Mutations in a nanobody against a bacterial copper ion binding protein

A loop cysteine, the first of a Cys-X-X-Cys pair, was the most distinctive residue of the site on the target, a copper ion binding protein from Gammaproteobacteria. The binder was a nanobody of 121 residues. Nothing here was measured: both the structures and the effects on binding were computed.

Target sequence: MQTTTLTVDGMHCQGCVQIVQNVIEQQTGVKGCSVSLADKQARIAHDAETVSSEALAQAVQDAGYAAAPA

Starting nanobody: EVQLVESGGGLVKPGGSLRLSCAASGFTFSIASMAWFRQAPGKEREFVSAITRGLVIDYVDSVKGRFTISRDNAKNSLYLQMNSLRAEDTAVYYCAARIYDRRTGSTSEYWGQGTLVTVSS

Predicted starting complex, target first:
């Protein structure tokens, strides 16, 4: 079990937060995700052997948001 | 030049259906995350639905089960099938595109001009 924090840029409404959370939670191996609009961050609990931090960042990028490990 | 052109809006009675389309040009459609937003008179623009480049789909709770988003990358088009329409669905509906460019780390956001949907008796 690993916790990854991603910086996420470009979220400016709750719809943006909703889609970012959804794309993260759909990744196999994600146990939980909290997306903060105010902090511009996603905090993710995941099984690192199943899904890497880099893959989580890419999933957010595929939704159209800049994302990188904090 | 990027263009997003919405169509399919109109006047419809409660319980009716409309299908909105958004024709896209000026960018590689298949790499964009696409969305519909709406703005009712006197209100802020609100999220309706999105479909990502990875085909993850989401809806605001108030439209779940009634609206269906889809995209056709071969036709550079985004769609919204709206069923069981209600008065509260009355709004200008906007098509939006978001693109993340991994080479530069940049994001781009584009908006259409909107199409009016009126649900009234």
């Amino acid at each position: 079990m690993q916790t990854t924090t991603l910086t996420v840029d470009g979220m400016h409404c709750q719809g943006c937060v909703q889609i970012v959370q959804n794309v993260i939670e759909q990744q196999t191996g994600v146990k939980g995700c909290s997306v903060s609009l105010a902090d511009k961050q996603a905090r993710i609990a995941h099984d690192a052997e199943t899904v890497s931090s880099e893959a989580l960042a890419q999933a957010v990028q595929d939704a159209g948001y800049a994302a990188a490990p904090a | 030049e990027v263009q997003l052109v919405e169509s399919g809006g109109g006047l419809v009675k409660p319980g009716g259906s409309l299908r909105l389309s958004c024709a896209a040009s000026g960018f590689t459609f298949s790499i964009a995350s696409m969305a519909w937003f709406r703005q009712a008179p006197g209100k802020e623009r609100e999220f309706v639905s999105a479909i990502t480049r990875g085909l993850v789909i989401d809806y605001v709770d108030s439209v779940k089960g009634r609206f269906t988003i889809s995209r056709d990358n071969a036709k550079n088009s985004l769609y919204l099938q709206m069923n069981s329409l209600r008065a509260e669905d009355t709004a200008v509906y906007y098509c939006a595109a978001r693109i993340y460019d991994r080479r530069t780390g940049s994001t781009s956001e584009y908006w259409g001009q909107g199409t009016l949907v009126t649900v009234s008796s």

Numbering ran sequentially along each chain, without an antibody scheme. In the starting model, the binder's framework residues Phe37 and Phe47 rested on target Cys13 and Gly15. CDR2 spanned two target helices, one carrying Gln18, Ile19, Asn22, Val23 and Gln26, the other Asp62 and Ala63. Ser33 of CDR1 also met target Ala63, while CDR3 covered target Gln61 and the loop residues Gly10, Gly64, Tyr65 and Ala66. Each variant was made from the best design so far and compared with it.

In the model, mutating Tyr100 to Leu in CDR3 appeared to leave the nanobody worse at binding the target. Leucine kept the tyrosine's contacts with target Gln61, Gly64 and Ala66, but binder Thr107 came away from target Tyr65 and Ala66. A flat ring may have suited this stretch better than a branched chain. Tyr100 stayed.

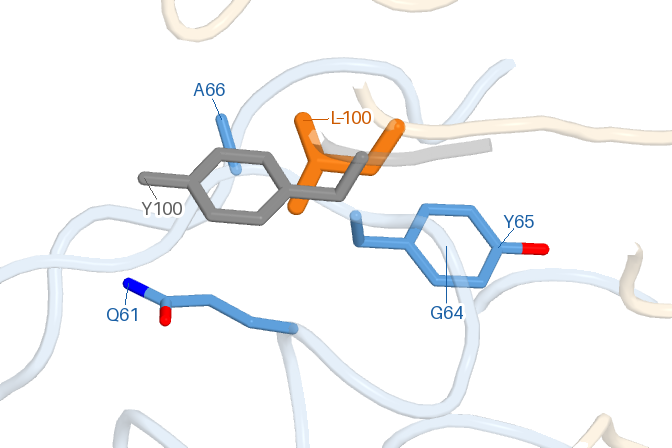
Tyr100 to Leu, with the old side chain gray, the new one orange, and target Gln61, Gly64, Tyr65 and Ala66 blue. Dashes in these pictures mark polar contacts in a single prediction; some don't hold up in repeat predictions, and the text doesn't count them.

According to the prediction, Arg98 to Gly in CDR3 made the binder far worse at holding the target. Arginine had hydrogen bonded to the backbone of target Gly10 and Gly64 and lain against target Tyr65. Without a side chain here, the binder could not be placed reliably, which suggested that this position anchored CDR3. The mutation was dropped.

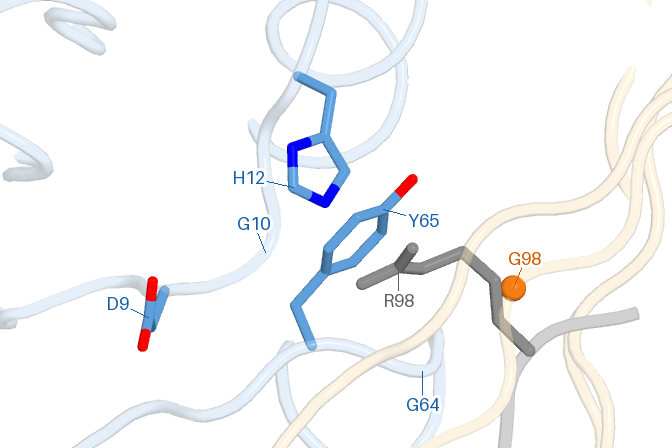
Arg98 to Gly beside target Gly10, His12, Gly64 and Tyr65.

Thr107 to Asp, also in CDR3, seemed neutral for predicted binding. Threonine had rested on target Tyr65 and Ala66, whereas aspartate only grazed target Asp9, Gly10, Gly64 and Ala66. New contacts elsewhere, including those of binder Phe47 with target Gln18 and Ile19, may have offset the loss. Thr107 was retained.

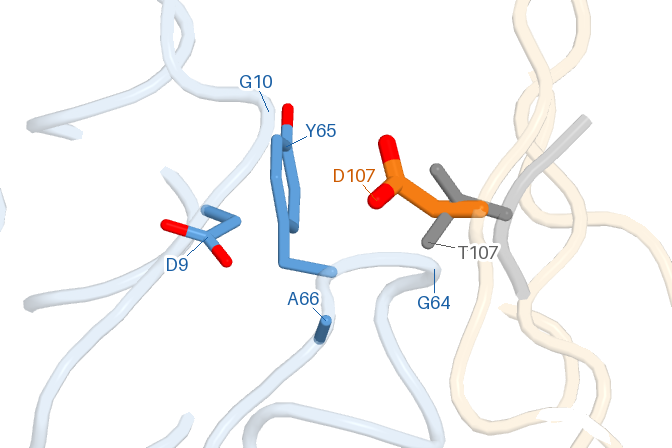
Thr107 to Asp near target Asp9, Gly10, Tyr65 and Ala66.

With Gly54 to Arg in CDR2 and Thr107 to Ser in CDR3, the predicted affinity rose sharply. Glycine had made no lasting contact, but arginine formed a salt bridge with target Asp62. Serine stayed against target Tyr65, gave up target Ala66 and added a hydrogen bond to the backbone of target Gly64. Binder Asp58 also gained a hydrogen bond to target Asn22. Pairing the acid and bonding to the loop backbone were both plausible benefits, and this variant could not separate them. Both mutations were carried forward.

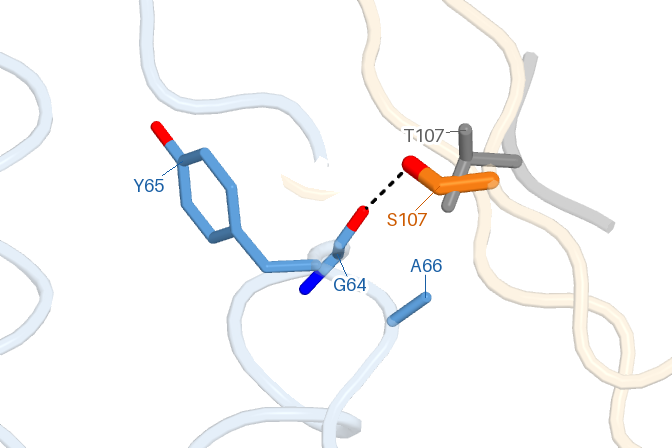
Thr107 to Ser beside target Gly64, Tyr65 and Ala66.

Tyr100 to Phe together with Ser107 to Tyr produced looser modelled binding than the best design so far. Phenylalanine still covered the target loop but lacked the hydrogen bond that Tyr100 made to target Gln61 in that design. The bulkier Tyr107 lay against target Asp9 and Gly10, and the serine's bond to target Gly64 was gone. Either loss could have mattered, and neither mutation was kept.

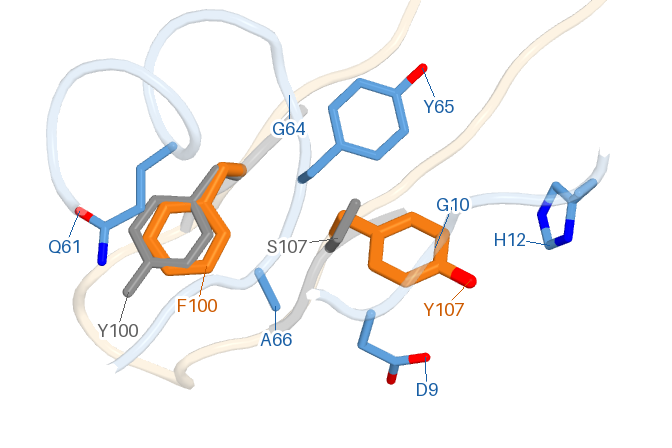
Tyr100 to Phe and Ser107 to Tyr with target Asp9, Gly10, Gln61, Gly64 and Tyr65.

The Asp58 to Val mutant, altered in CDR2, was expected to bind more avidly than the best design so far. Aspartate had hydrogen bonded to target Gln18 and Asn22, while valine simply leaned on Asn22. Binder Tyr59 lost its backbone bond to target Gln18, but new hydrogen bonds joined the backbone of binder Arg53 to that of target Asp62, and the backbone of binder Ile57 to target Gln26. A compact, uncharged residue apparently let CDR2 settle better across the helices. Val58 was carried forward.

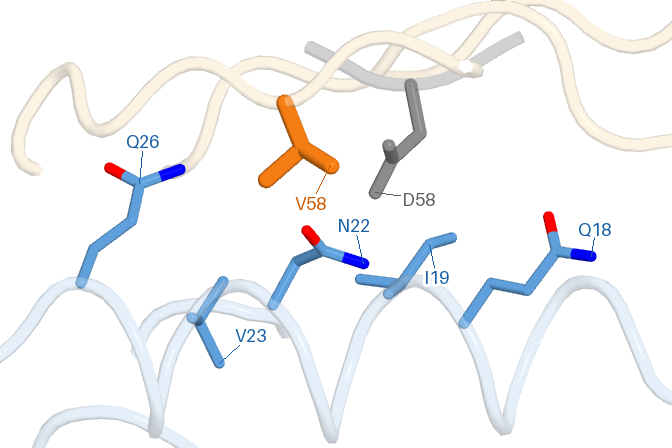
Asp58 to Val facing target Gln18, Ile19, Asn22, Val23 and Gln26.

In the model, Ala50 to Phe in CDR2 with Tyr100 to Gln appeared to leave the nanobody far worse at binding. Alanine had touched only target Ile19, and phenylalanine reached target Val23 and Ala63 as well, but binder Ser33, Phe47 and Thr52 each lost a contact, perhaps through crowding. Glutamine merely brushed the surface that the tyrosine ring had covered. The blame could not be divided, and both mutations were dropped.

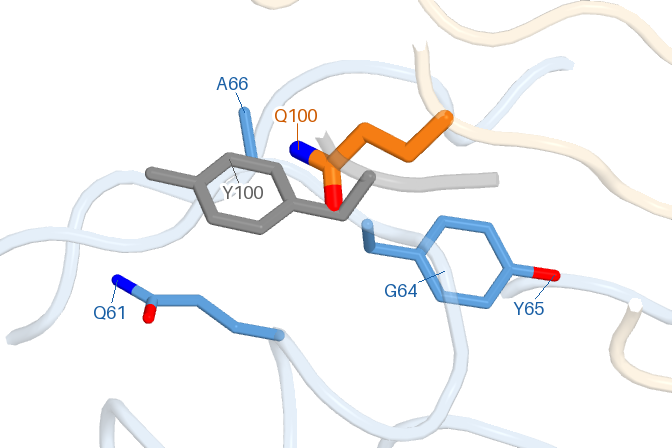
Tyr100 to Gln over target Gln61, Gly64, Tyr65 and Ala66.

According to the prediction, Ser33 to Asp in CDR1 made the binder much worse at holding the target. Serine had sat against target Ala63 and hydrogen bonded to its backbone. With aspartate, no dependable arrangement of the complex emerged. A larger, charged group was probably hard to accommodate near backbone carbonyls and the acidic target Asp62. Ser33 stayed.

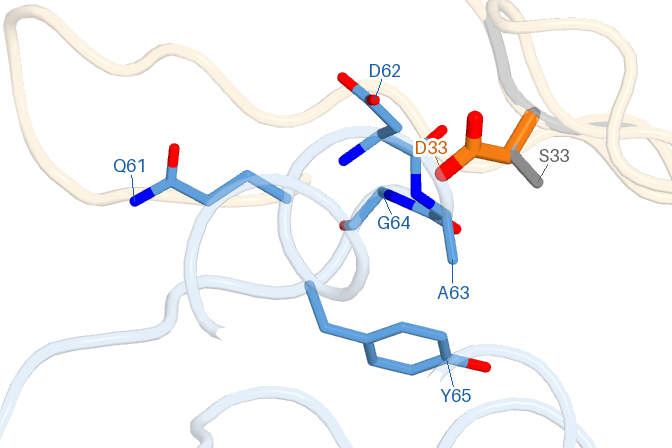
Ser33 to Asp, laid onto the earlier design's pose, with target Asp62, Ala63 and Gly64.

Val58 to Ala combined with Tyr100 to Phe seemed to hurt predicted binding. Alanine touched target Gln18 and Ile19 instead of Asn22, and binder Phe47 lost its hold on those same two residues. Phenylalanine kept the tyrosine's contacts and added target Tyr65. The smaller side chain at 58 or the missing hydroxyl at 100 could have been responsible, and the pair was set aside.

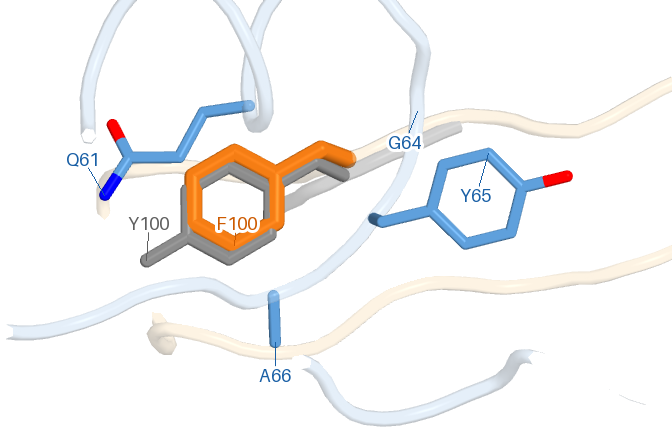
Tyr100 to Phe with target Gln61, Gly64, Tyr65 and Ala66.

With Arg54 to Tyr, the computed affinity fell steeply. Tyrosine still lay against target Asp62 but could not form the salt bridge. The hydrogen bonds from binder Arg53 to target Asp62 and from binder Ser107 to target Gly64 also disappeared. This single mutation suggested that contact alone was insufficient here and that the positive charge mattered. Arg54 was retained.

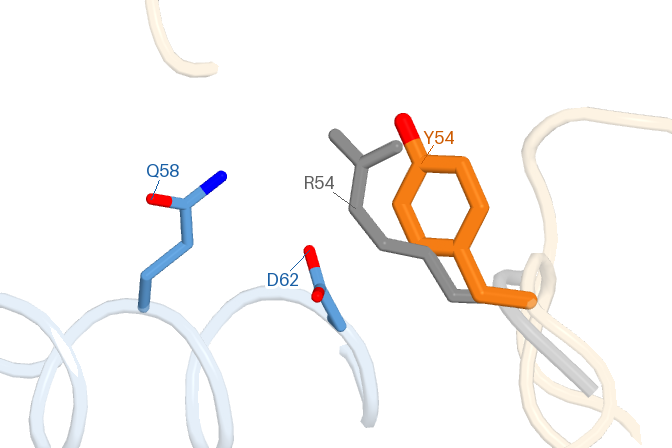
Arg54 to Tyr beside target Gln58 and Asp62.

Arg53 to Lys with Arg54 to Asn produced far looser predicted binding than the best design so far. Lys53 took over the salt bridge to target Asp62, and Asn54 hydrogen bonded to the same residue, but the backbone bond at binder position 53 was lost, as was the contact of binder Thr52 with that aspartate. A nearby positive charge apparently could not replace the original geometry. Neither mutation was kept.

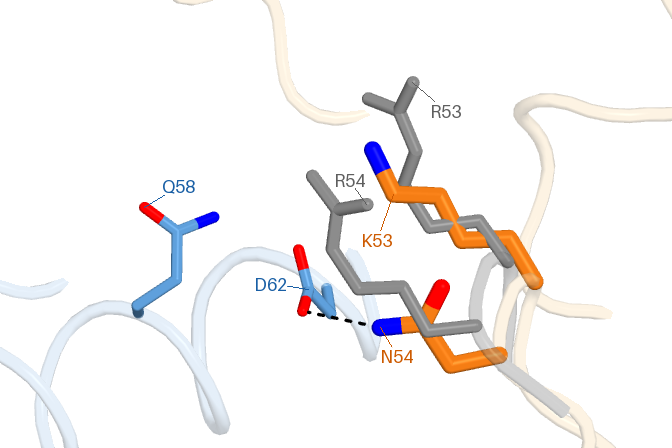
Arg53 to Lys and Arg54 to Asn beside target Gln58 and Asp62.

The Ile57 to Val mutant was expected to bind about as well as the best design so far. Both residues hydrogen bonded to target Gln26 through the CDR2 backbone, which probably explained why shortening the side chain mattered so little. Ile57 stayed.

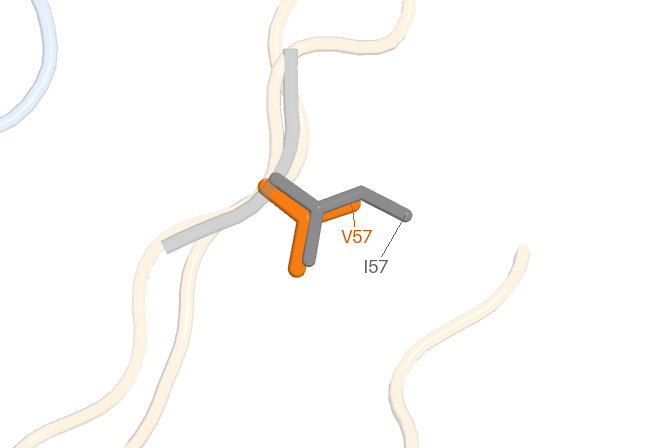
Ile57 to Val, with no target residue near enough to be drawn.

In the model, Val58 to Glu appeared to leave the nanobody worse at binding. Glutamate hydrogen bonded to target Asn22 and spread onto target Gln18 and Ile19, while binder Phe47 lost contact with the latter two. As with the original aspartate, an acid did less well than valine despite hydrogen bonding, possibly because of the cost of stripping water from its charge. Val58 was retained.

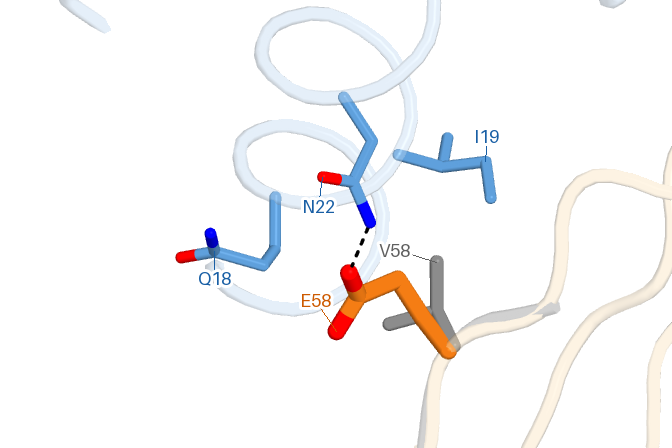
Val58 to Glu, with the old binder laid onto the new pose, near target Gln18, Ile19 and Asn22.

According to the prediction, Arg98 to Thr with Ile99 to Thr made the binder far worse at holding the target. Thr98 reached only target Gly64, giving up the arginine's hydrogen bonds and its contacts with target Gly10 and Tyr65. Binder position 99 hardly met the target with either residue. The shortened side chain at 98 was the likelier cause, although an effect of Thr99 on the shape of CDR3 could not be excluded. Both were dropped.

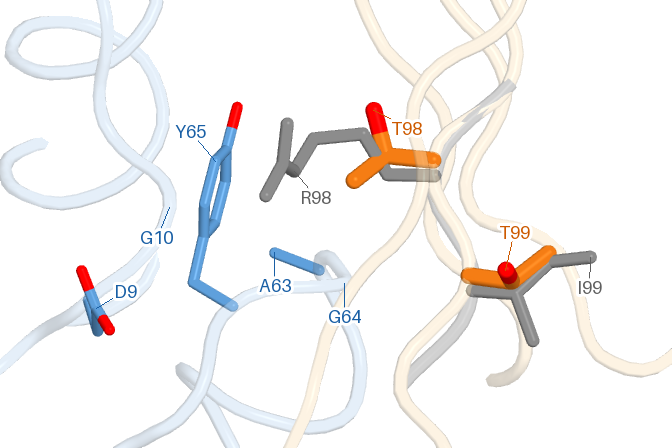
Arg98 to Thr and Ile99 to Thr near target Gly10, Gly64 and Tyr65.

With Thr52 to Glu and Ile57 to Tyr, both in CDR2, the modelled affinity fell a long way. Glutamate kept the threonine's contacts with target Asp62 and Ala63 but brought a negative charge close to that aspartate, and binder Arg53 and Ser107 lost their hydrogen bonds to the target backbone. Tyr57 preserved the bond to target Gln26. Repulsion was the natural explanation, though Glu52 was never tested alone. Neither mutation was kept.

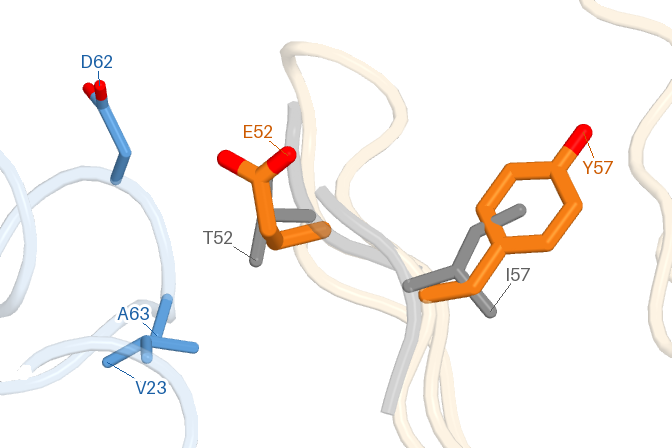
Thr52 to Glu and Ile57 to Tyr with target Val23, Asp62 and Ala63.

Tyr100 to Ser produced much looser computed binding than the best design so far. Serine touched target Gly64 but no longer reached target Gln61 or Ala66, and binder Ser107 lost its hydrogen bond. A new salt bridge between binder Arg53 and target Asp62 did not make up the difference. A hydroxyl without the broad ring seemed inadequate, and Tyr100 stayed.

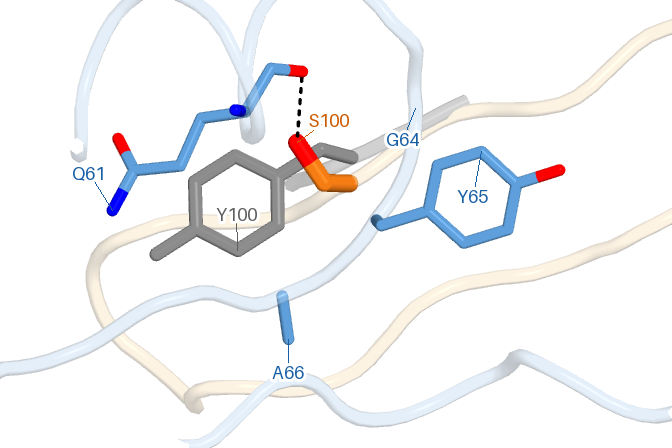
Tyr100 to Ser over target Gln61, Gly64, Tyr65 and Ala66.

The Arg98 to Tyr mutant was expected to bind far less avidly than the best design so far. The ring lay against target Cys16, Gly64 and Tyr65, and binder Glu109 gained a hydrogen bond to target His12. However, the arginine's bonds to target Gly10 and Gly64 vanished, along with those from binder Arg53 and Ser107 to the target backbone. The new packing apparently did not repay those losses, and the mutation was dropped.

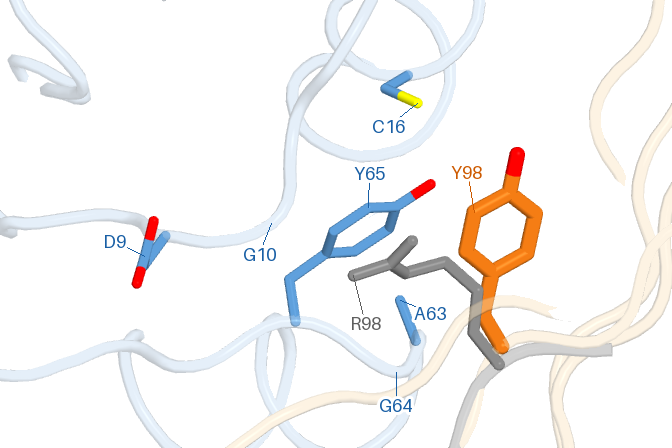
Arg98 to Tyr among target Gly10, Cys16, Gly64 and Tyr65.

In the model, Ser33 to Gly with Arg98 to Phe appeared to leave the nanobody better at binding. Glycine gave up the serine's hydrogen bond and only skimmed target Asp62 and Ala63. Phenylalanine traded the arginine's hydrogen bonds for packing against target Cys16, Gly64 and Tyr65. Binder Ser107 lost its bond to target Gly64, while binder Val58 gained contact with target Val23 and Gln26, and binder Tyr100 with target Tyr65.

Tyr98 had touched the same residues as Phe98, so those contacts did not explain the opposite outcomes. Phenylalanine may have avoided burying a hydroxyl, or Gly33 may have made room for a closer fit, but neither mutation was tested alone. Both were kept.

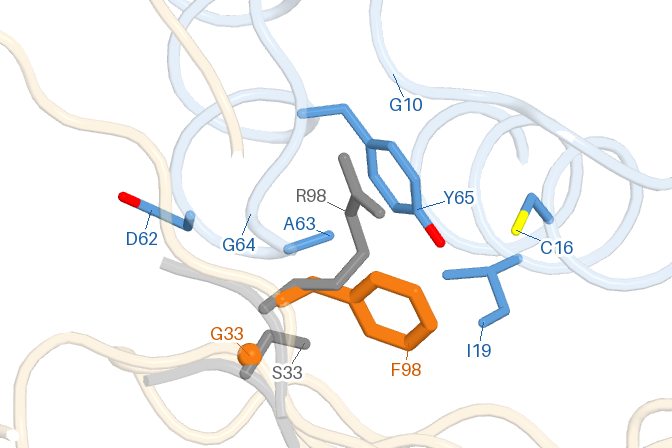
Ser33 to Gly and Arg98 to Phe with target Cys16, Asp62, Ala63, Gly64 and Tyr65.

That variant was the best design overall and was predicted to bind far better than the starting nanobody, with a confidently modelled interface. It carried Ser33 to Gly, Gly54 to Arg, Asp58 to Val, Arg98 to Phe and Thr107 to Ser.

Final nanobody: EVQLVESGGGLVKPGGSLRLSCAASGFTFSIAGMAWFRQAPGKEREFVSAITRRLVIVYVDSVKGRFTISRDNAKNSLYLQMNSLRAEDTAVYYCAAFIYDRRTGSSSEYWGQGTLVTVSS

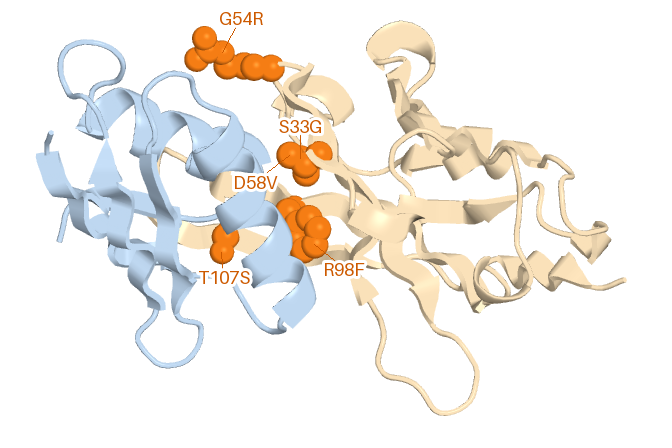
The whole final complex, with the target pale blue, the binder pale orange and the side chains that differ from the start as orange spheres.

The predictions favored a binder that held target Asp62 with CDR2 and covered the adjoining loop with CDR3. In CDR2, that meant arginine at 54 for the salt bridge, a backbone hydrogen bond from Arg53 and a small neutral residue such as threonine at 52. Valine was preferred at binder position 58, against target Asn22, Val23 and Gln26, while binder Phe37, Phe47 and Ala50 gathered around target Ile19. Binder position 57 worked through its backbone and accepted isoleucine or valine. In CDR3, the models favored tyrosine at 100 and a large side chain at 98, either arginine bonding to the target backbone or, better, phenylalanine accompanied by glycine at 33. Serine at 107 completed that face, although its own contribution was never isolated.

The predictions argued against acids at binder positions 33 and 58, and probably 52, against replacing Arg54 or Tyr100, and against short side chains at 98 or tyrosine there alongside Ser33. Bulky rings at 50 and 107 were suspect, though seen only in paired mutations. Added hydrogen bonds or contacts did not reliably improve predicted binding when others were lost across the interface.